# Changes to a minibinder against zinc finger SWIM domain-containing protein 7

The target was zinc finger SWIM domain-containing protein 7 from Cacopsylla melanoneura, possibly a single domain of it.

Target sequence: MFLMQWQIKTAHFQKDFPITNNRTMDELVSSQNQIPMDCSSSSSQLAKALIERLHQEYLDTNEFSLDLLAALYHCFGNTFERALKQVDSKPLILYKSTAGQQLWKVQSSDDTSIYILPHVNFCKCEVYKYQVLQQNIELTCKHYLSAHLNYARKMYQVEQISDKTMRELLRTVYISPGYV

Starting binder sequence: NSELLRELRKIVPKLQPEIKKVFTKMIDDIVKKGPNSKEGRNLIKRLIKAAKFFLKEQEEEEANQ

Predicted complex (target, then binder):
């Protein structure tokens, strides 16, 4: 019921908001080539594998199947449910630099800006720090999931920024006390 | 935890090599670091469901070939 309701809402949302930018997995991979920070933990690899399946299914069918959504819900638990609620509140901001680098901005519920590297399962939020990195009881946080859900369904706004601004933002992501 | 890990270990060998490697690493991390807690058991239950999803997809793909 919850997942079916979200699937229906996603279908209607796509009809109401025309796709303004074509994005492919090739473009996402190109951005990855410029990201020096890798997270190699087993939880990061599993989350990434499920997210790659999410993107591929949307490219193939232009929707998310209930089977995939159920798998994501079961794998990520309440974190996935929280991510679904967040995707309805604000669109993803996709920063794109002149050099072609990408960085994703997610607005947190407490009005802080969270920056997500497209190809890295990493987040500076407290849930990621404690439950993913320290306690090893979660695979990721709601910010990572919501960013990828919105990117896959084309719910984002592109913002062009300078290479200098991009370098400054990326420095903020690299200087993170919580990553291993 | 040992019963849940045993169930997961039954599924993982059937998975394609790339996914199998990820789950094998997850199991090893849980054995070394995992708390014997309600949250830890919940994660293992979720991993079982994820492994079953990948296996089902893999089997459906083979059937459609």
């Amino acid at each position: 019921m919850f997942l079916m309701q979200w699937q229906i809402k996603t279908a209607h949302f796509q009809k109401d908001f025309p796709i303004t930018n074509n994005r492919t997995m090739d473009e996402l991979v190109s951005s990855q080539n410029q990201i020096p920070m890798d997270c190699s933990s087993s939880s990061s690899q599993l989350a990434k594998a499920l997210i790659e399946r999410l993107h591929q299914e949307y490219l193939d069918t232009n929707e998310f199947s209930l089977d995939l959504l159920a798998a994501l819900y079961h794998c990520f638990g309440n974190t996935f449910e929280r991510a679904l609620k967040q995707v309805d509140s604000k669109p993803l901001i996709l920063y794109k630099s002149t050099a072609g680098q990408q960085l994703w901005k997610v607005q947190s519920s407490d009005d802080t800006s969270i920056y997500i590297l497209p190809h890295v399962n990493f987040c500076k939020c407290e849930v990621y720090k404690y439950q993913v990195l320290q306690q090893n009881i979660e695979l990721t946080c709601k910010h990572y999931l919501s960013a990828h859900l919105n990117y896959a369904r084309k719910m984002y706004q592109v913002e062009q920024i300078s290479d200098k601004t991009m370098r400054e933002l990326l420095r903020t992501v690299y200087i993170s006390p919580g990553y291993v | 935890n040992s019963e849940l890990l045993r169930e997961l270990r039954k599924i993982v060998p059937k998975l394609q090599p790339e996914i199998k490697k990820v789950f094998t690493k997850m199991i090893d991390d849980i054995v070394k670091k995992g708390p014997n807690s309600k949250e830890g058991r919940n994660l293992i239950k979720r991993l079982i469901k994820a492994a079953k999803f990948f296996l089902k997809e893999q089997e459906e793909e083979e059937a459609n070939q």

All structures and binding outcomes below were computed, and none was measured in an experiment.

## Methionine in place of Glu39, phenylalanine in place of Leu47

These two changes in the binder's third helix were predicted to destabilize the complex, and the starting design remained the current lead. They removed a charge and added hydrophobic bulk, but neither design could be placed reliably on the target, so contacts offered no explanation.

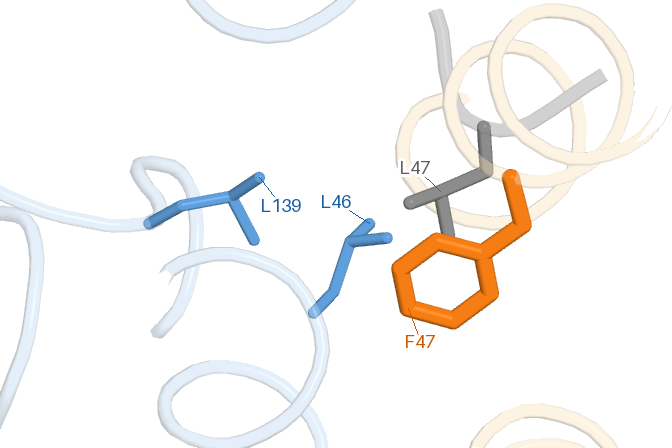
Phenylalanine in place of binder Leu47, with target Leu46 and Leu139; close-ups show the old side chain in gray, the new one in orange and target residues in blue. The close-ups each come from a single predicted structure, whose polar contacts are dashed; the discussion ignores those that don't recur across predictions.

## Glutamine in place of Leu43, aspartate in place of Phe54

Predicted affinity fell for this mutant, which was set aside. Both changes made hydrophobic positions in the third helix polar, possibly removing useful packing surface, but the binding position stayed too uncertain to tell.

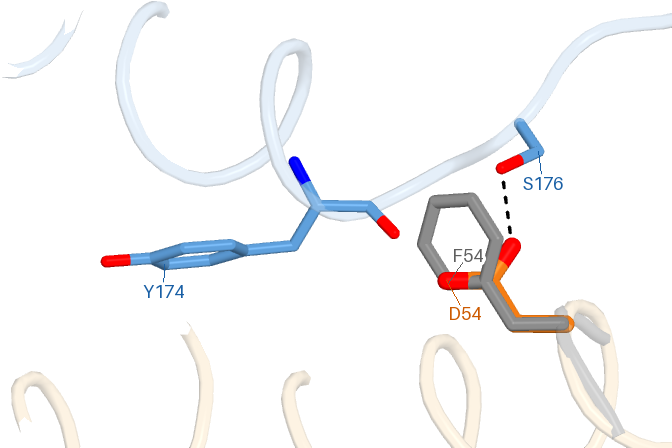
Aspartate in place of binder Phe54, with target Tyr174 and Ser176 and the old binder laid onto the new pose.

## Glutamine in place of Lys52

Removing this positive charge from the third helix was computed to be favorable, and the mutant became the current lead. The binder now took up a definable position on the target. Gln52 itself made no lasting contact there, so any benefit was presumably indirect.

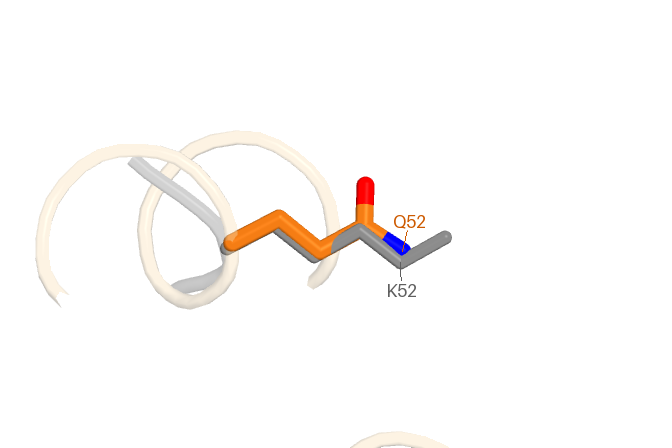
Glutamine in place of binder Lys52, with no target residue close enough to draw.

## Arginine in place of Lys25, glycine in place of Ala50

Together these changes were predicted to stabilize the complex greatly, and both entered the current lead. In the binder's second helix, Lys25 had rested against target Ser42, whereas Arg25 hydrogen-bonded to target Gln45. In the third, Ala50 had packed against target Cys75, while Gly50 only grazed target Ala71, His74 and Cys75.

Binder Val22 gained packing with target Ala49, and binder Asp29 with target Ser42. Binder Arg46 shifted its packing from target Cys75 and Phe76 to Gly77. Arginine's longer reach and the room left by glycine may both have improved the fit, but their contributions could not be separated.

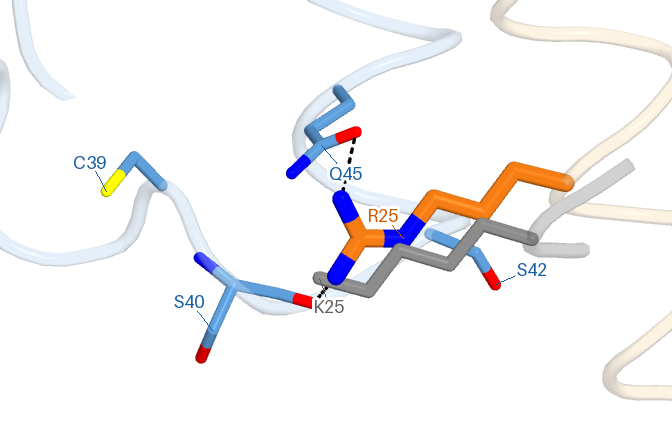
Arginine in place of binder Lys25, with target Cys39, Ser40, Ser42 and Gln45.

## Asparagine in place of Met26, methionine in place of Leu43

Predicted affinity fell sharply, and neither change was kept. In the current lead, Met26 of the second helix lay against target Ser42, Ser43 and Leu46, and Leu43 of the third against target Ile137. The mutant had no dependable binding position, perhaps because hydrophobic packing was disturbed on both helices at once.

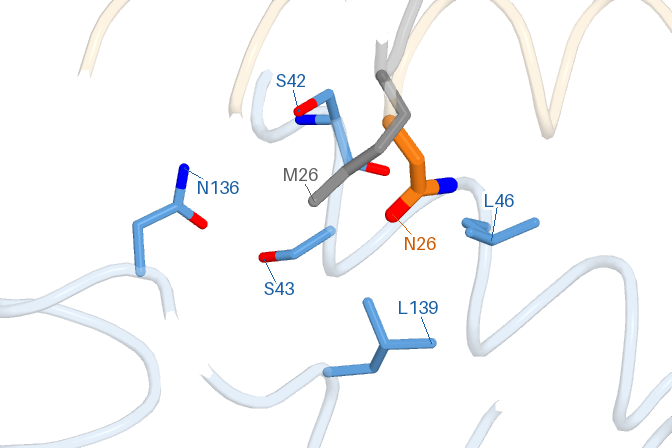
Asparagine in place of binder Met26, with target Ser42, Ser43, Leu46, Asn136 and Leu139 and the mutant laid onto the earlier pose.

## Lysine in place of Arg46

Although it preserved the charge, this change in the third helix was predicted to be very harmful and was dropped. Arg46 had hydrogen-bonded to the backbone of target Cys75, Phe76 and Ile137, formed a salt bridge with target Glu138, and packed against target His74 and Gly77. With lysine, the binder could no longer be placed reliably. The site probably needed arginine's broad guanidinium group, which can donate hydrogen bonds over a wider span than lysine's amine.

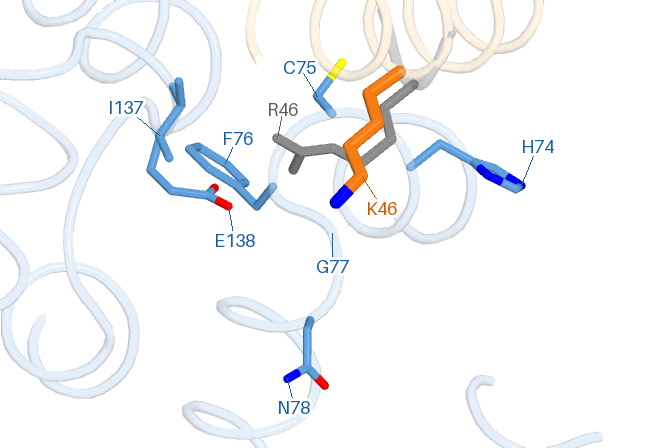
Lysine in place of binder Arg46, with target His74 to Asn78, Ile137 and Glu138 and the mutant laid onto the earlier pose.

## Proline in place of Glu39

This change was predicted to be harmless but brought no gain, so the current lead kept Glu39. Both side chains packed against target Ile137, suggesting that the contact did not need a negative charge. Proline was probably tolerated because the position lay near the start of the third helix, where its ring disrupts little.

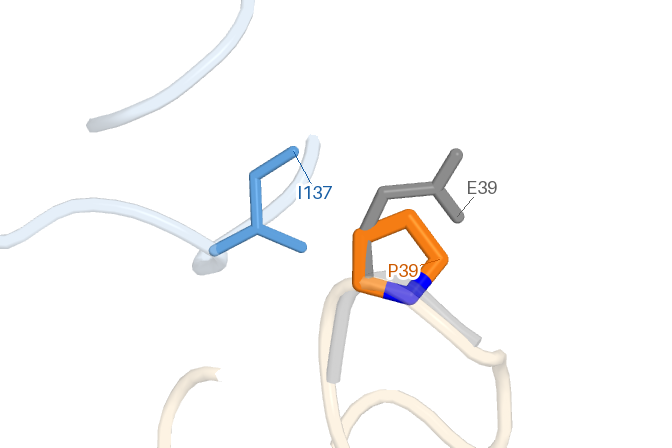
Proline in place of binder Glu39, with target Ile137.

## Asparagine in place of Met26

On its own, this change was computed to be unfavorable and was not retained. Asn26 still touched target Ser42 and Leu46 but lost Ser43. Binder Val22 lost its packing on target Gln45, binder Phe23 left target Leu46, and the hydrogen bond from binder Arg25 disappeared. New contacts from binder Ile19 to target Arg53, and from binder Ile30 to target Ser42 and Ser43, did not compensate. A short, polar side chain apparently seated the second helix less well than methionine.

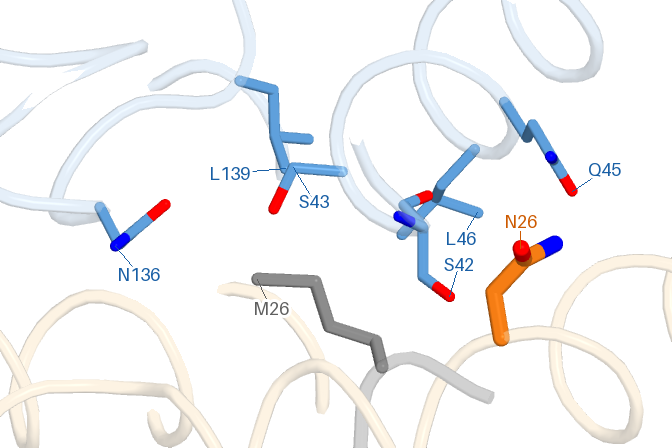
Asparagine in place of binder Met26, with target Ser42, Ser43, Gln45, Leu46, Asn136 and Leu139.

## Leucine in place of Val22, methionine in place of Leu43

The pair was predicted to destabilize the complex severely, leaving the current lead unchanged. Val22, in the second helix, had fitted against target Gln45, Leu46 and Ala49, of which Leu22 kept only Gln45. Met43 met target Leu139 instead of Ile137.

The binder shifted, bringing its Arg46, Phe53 and Phe54 against target Cys75, Leu68 and Ala49, respectively. It lost the Arg25 hydrogen bond, along with packing of Met26 on target Ser43 and of Asp29 on target Ser42. Both changes preserved hydrophobic character, so shape was the likelier problem.

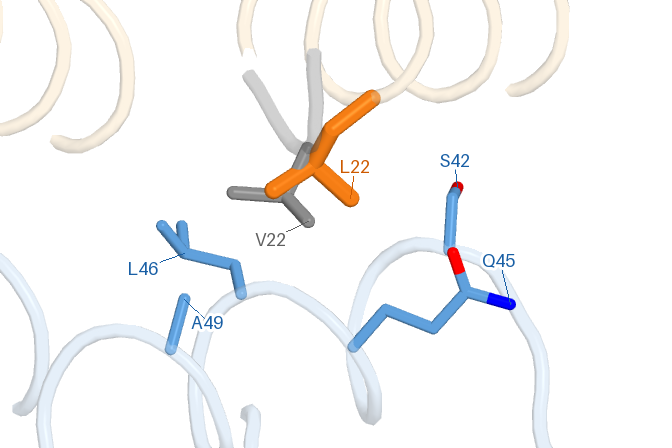
Leucine in place of binder Val22, with target Ser42, Gln45, Leu46 and Ala49.

## Asparagine in place of Thr24

Predicted affinity dropped steeply, and the change was discarded. Thr24, in the second helix, had no persistent contact with the target, yet the mutant lacked a reliable binding position. The contacts did not explain this, although an effect on the binder's own fold was possible.

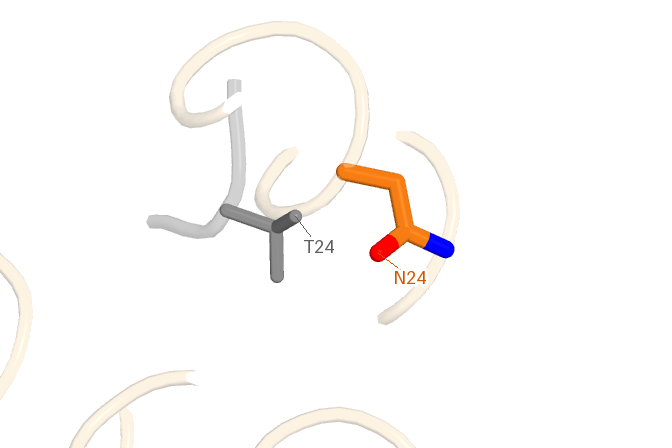
Asparagine in place of binder Thr24, with no target residue close enough to draw.

## Alanine in place of Arg6, arginine in place of Lys33

These changes were computed to be roughly neutral, and neither was adopted. Position 6, in the first helix, made no regular target contact with either side chain. Unlike Lys33, Arg33 in the second helix reached target Asn136, which also gained hydrogen bonds with binder Asp29 and the backbone of binder Gly34. Asp29 gave up its hydrogen bond to target Ser42, so the gains and loss may have canceled.

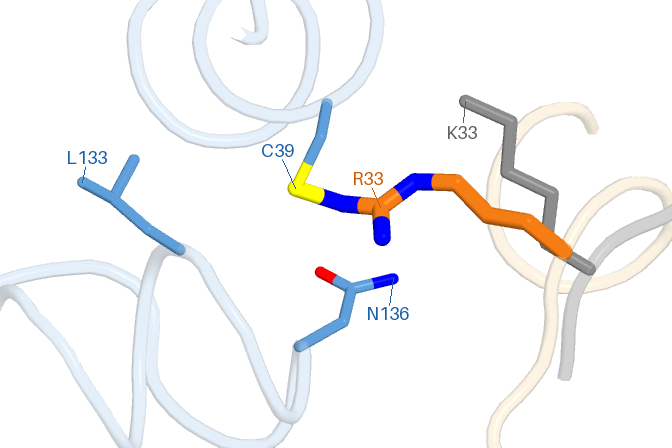
Arginine in place of binder Lys33, with target Cys39, Leu133 and Asn136.

## Methionine in place of Leu43

Alone, this change was computed to be highly unfavorable, and Leu43 stayed. Leucine had packed against target Ile137, whereas the mutant could not be positioned with any certainty. Compact, branched leucine probably suited this spot better than flexible methionine. The change could have been enough to explain the large predicted losses in both earlier mutants that carried it.

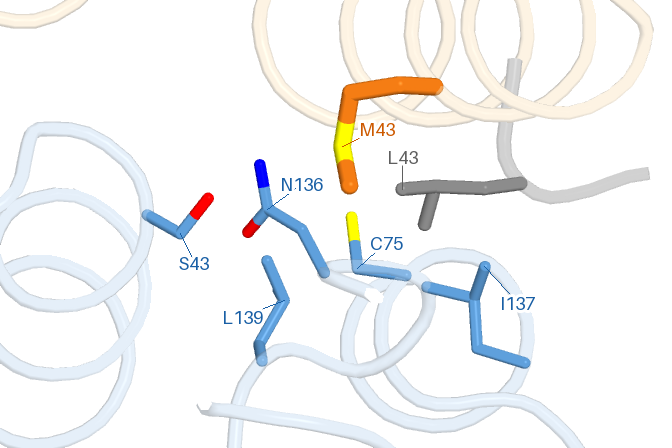
Methionine in place of binder Leu43, with target Ser43, Cys75, Asn136, Ile137 and Leu139.

## Asparagine in place of Met26, arginine in place of Lys33

This combination in the second helix was predicted to be very harmful and was not carried forward. Met26's packing on target Ser42, Ser43 and Leu46 gave way to an uncertain binding position, with no dependable contact for Arg33. The predicted loss exceeded that from Asn26 alone, for reasons the contacts did not reveal.

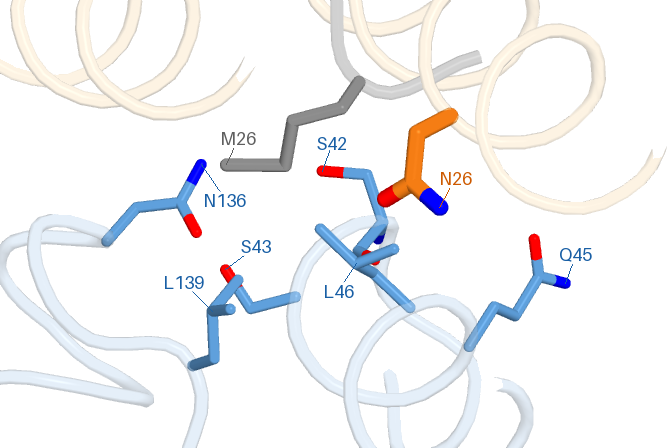
Asparagine in place of binder Met26, with target Ser42, Ser43, Gln45, Leu46, Asn136 and Leu139.

## Leucine in place of Val22, arginine in place of Lys33

A large fall in predicted affinity followed, and the current lead stood. Leu22 touched target Gln45 and Ala49 but lost valine's contact with Leu46. Arg33 packed against target Asn136 and hydrogen-bonded to it and to the backbone of target Leu133. Binder Asp29 again traded target Ser42 for Asn136, and the backbones of binder Arg25 and Gly34 bonded to target Ser42 and Asn136, respectively.

In the third helix, binder Leu47 left target Cys75 and binder Lys56 lost its packing on target Asp67. Since Arg33 had been tolerated alongside Ala6, the larger Leu22 was the likelier cause, though it was not tested alone.

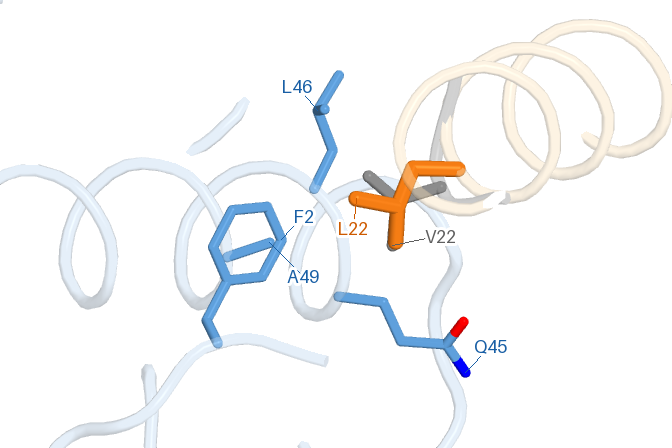
Leucine in place of binder Val22, with target Phe2, Gln45, Leu46 and Ala49.

## Serine in place of Glu57

Shortening this side chain in the third helix was predicted to destabilize the complex strongly, and the change was dropped. Binder Glu57 had formed a salt bridge with target Arg53, hydrogen-bonded to target Ser65 and packed against target Asp67, while lying near the like charge of the target's own Glu57. Serine removed that repulsion but made only a hydrogen bond to target Arg53. It was probably too small to span the site.

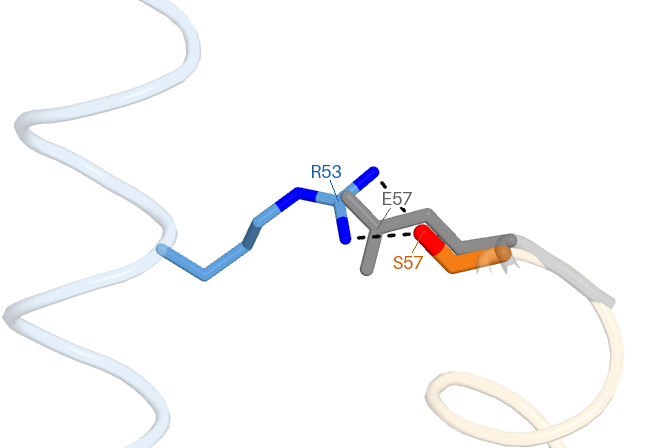
Serine in place of binder Glu57, with target Arg53 and the old binder laid onto the new pose.

## Asparagine in place of Met26, alanine in place of Gly50

This mutant was computed to be strongly unfavorable, and the current lead was retained. It removed the methionine lying on target Ser42, Ser43 and Leu46 and restored a methyl group near target Ala71, His74 and Cys75. No reliable binding position remained. The predicted loss was greater than with Asn26 alone, consistent with a preference for glycine in a tight space.

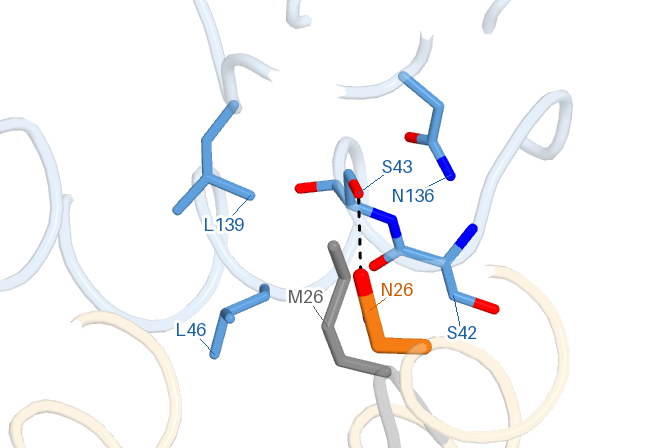
Asparagine in place of binder Met26, with target Ser42, Ser43, Leu46, Asn136 and Leu139.

## Arginine in place of Lys56, phenylalanine in place of Glu57

Predicted affinity rose sharply with these neighboring changes in the third helix, and the mutant became the current lead. Arg56 kept lysine's packing and salt bridge with target Asp67. Phe57 gave up glutamate's salt bridge and hydrogen bond but packed across target Arg53, Glu57, Ser65, Asp67 and Leu68, and binder Phe54 gained contact with target Arg53.

The ring plausibly filled a site that serine could not, without placing a negative charge beside target Glu57. The contacts pointed toward Phe57, but neither change was tested alone.

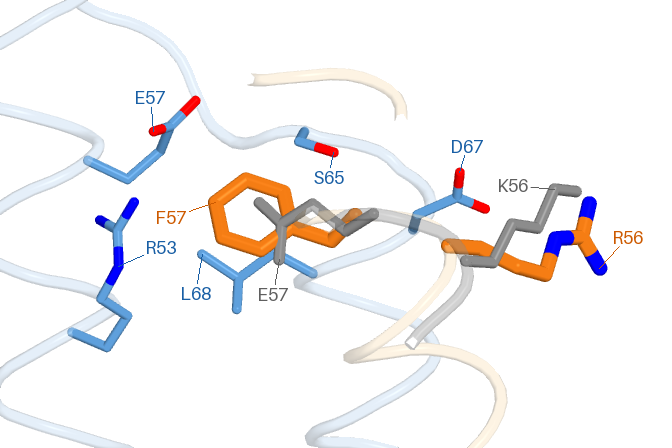
Arginine in place of binder Lys56 and phenylalanine in place of binder Glu57, with target Arg53, Glu57, Ser65, Asp67 and Leu68.

## Arginine in place of Glu60

Reversing this charge in the third helix left predicted affinity about the same, and Glu60 was kept. Glutamate had sat near the like charge of target Asp67, whereas Arg60 packed against that residue and formed a salt bridge with it. Binder Pro35 also gained contact with target Ile137. The new bridge may have added little because binder Arg56 already paired with target Asp67.

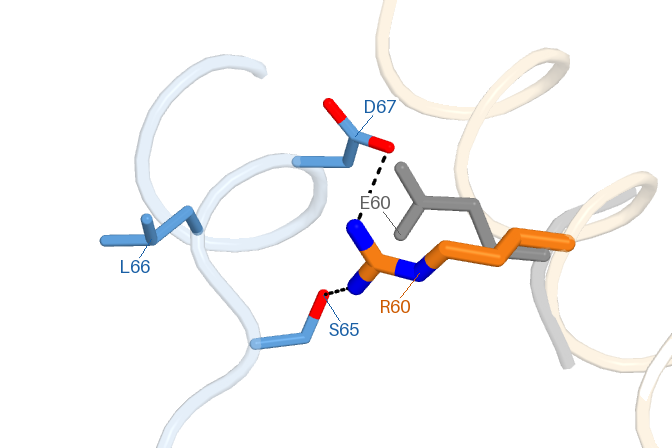
Arginine in place of binder Glu60, with target Ser65, Leu66 and Asp67.

## The final design

The best design carried Arg25, Gly50, Gln52, Arg56 and Phe57. Its predicted affinity was far above that of the starting design, and its interface was modelled with confidence.

Final binder sequence: NSELLRELRKIVPKLQPEIKKVFTRMIDDIVKKGPNSKEGRNLIKRLIKGAQFFLRFQEEEEANQ

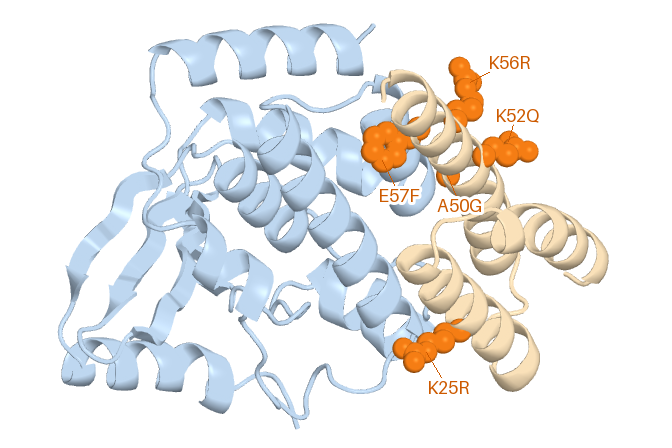
The final complex, with the target in pale blue, the binder in pale orange and side chains that differ from the start as orange spheres.

## What the predictions favored

The binder's second and third helices carried the interface. On the second, the predictions favored small, hydrophobic Val22 and long, nonpolar Met26 against target Leu46 and its neighbors, with Arg25 and Asp29 hydrogen-bonding to target Gln45 and Ser42. On the third, they favored branched Leu43 against target Ile137, Arg46 bonding to the target backbone and Glu138, and probably glycine at position 50. Further along, binder Phe53, Phe54 and Phe57 laid aromatic rings over the surface from target Leu50 and Arg53 to Leu68 and His74, while binder Arg56 paired with target Asp67.

Changes to avoid, on these predictions, were asparagine at binder positions 24 and 26, methionine at 43, lysine at 46, serine at 57 and probably leucine at 22. Added polar contacts from positions 33 and 60 brought no computed gain. Close fit appeared to matter more than extra charge pairing, and even chemically conservative changes were predicted to be costly at the center of the interface.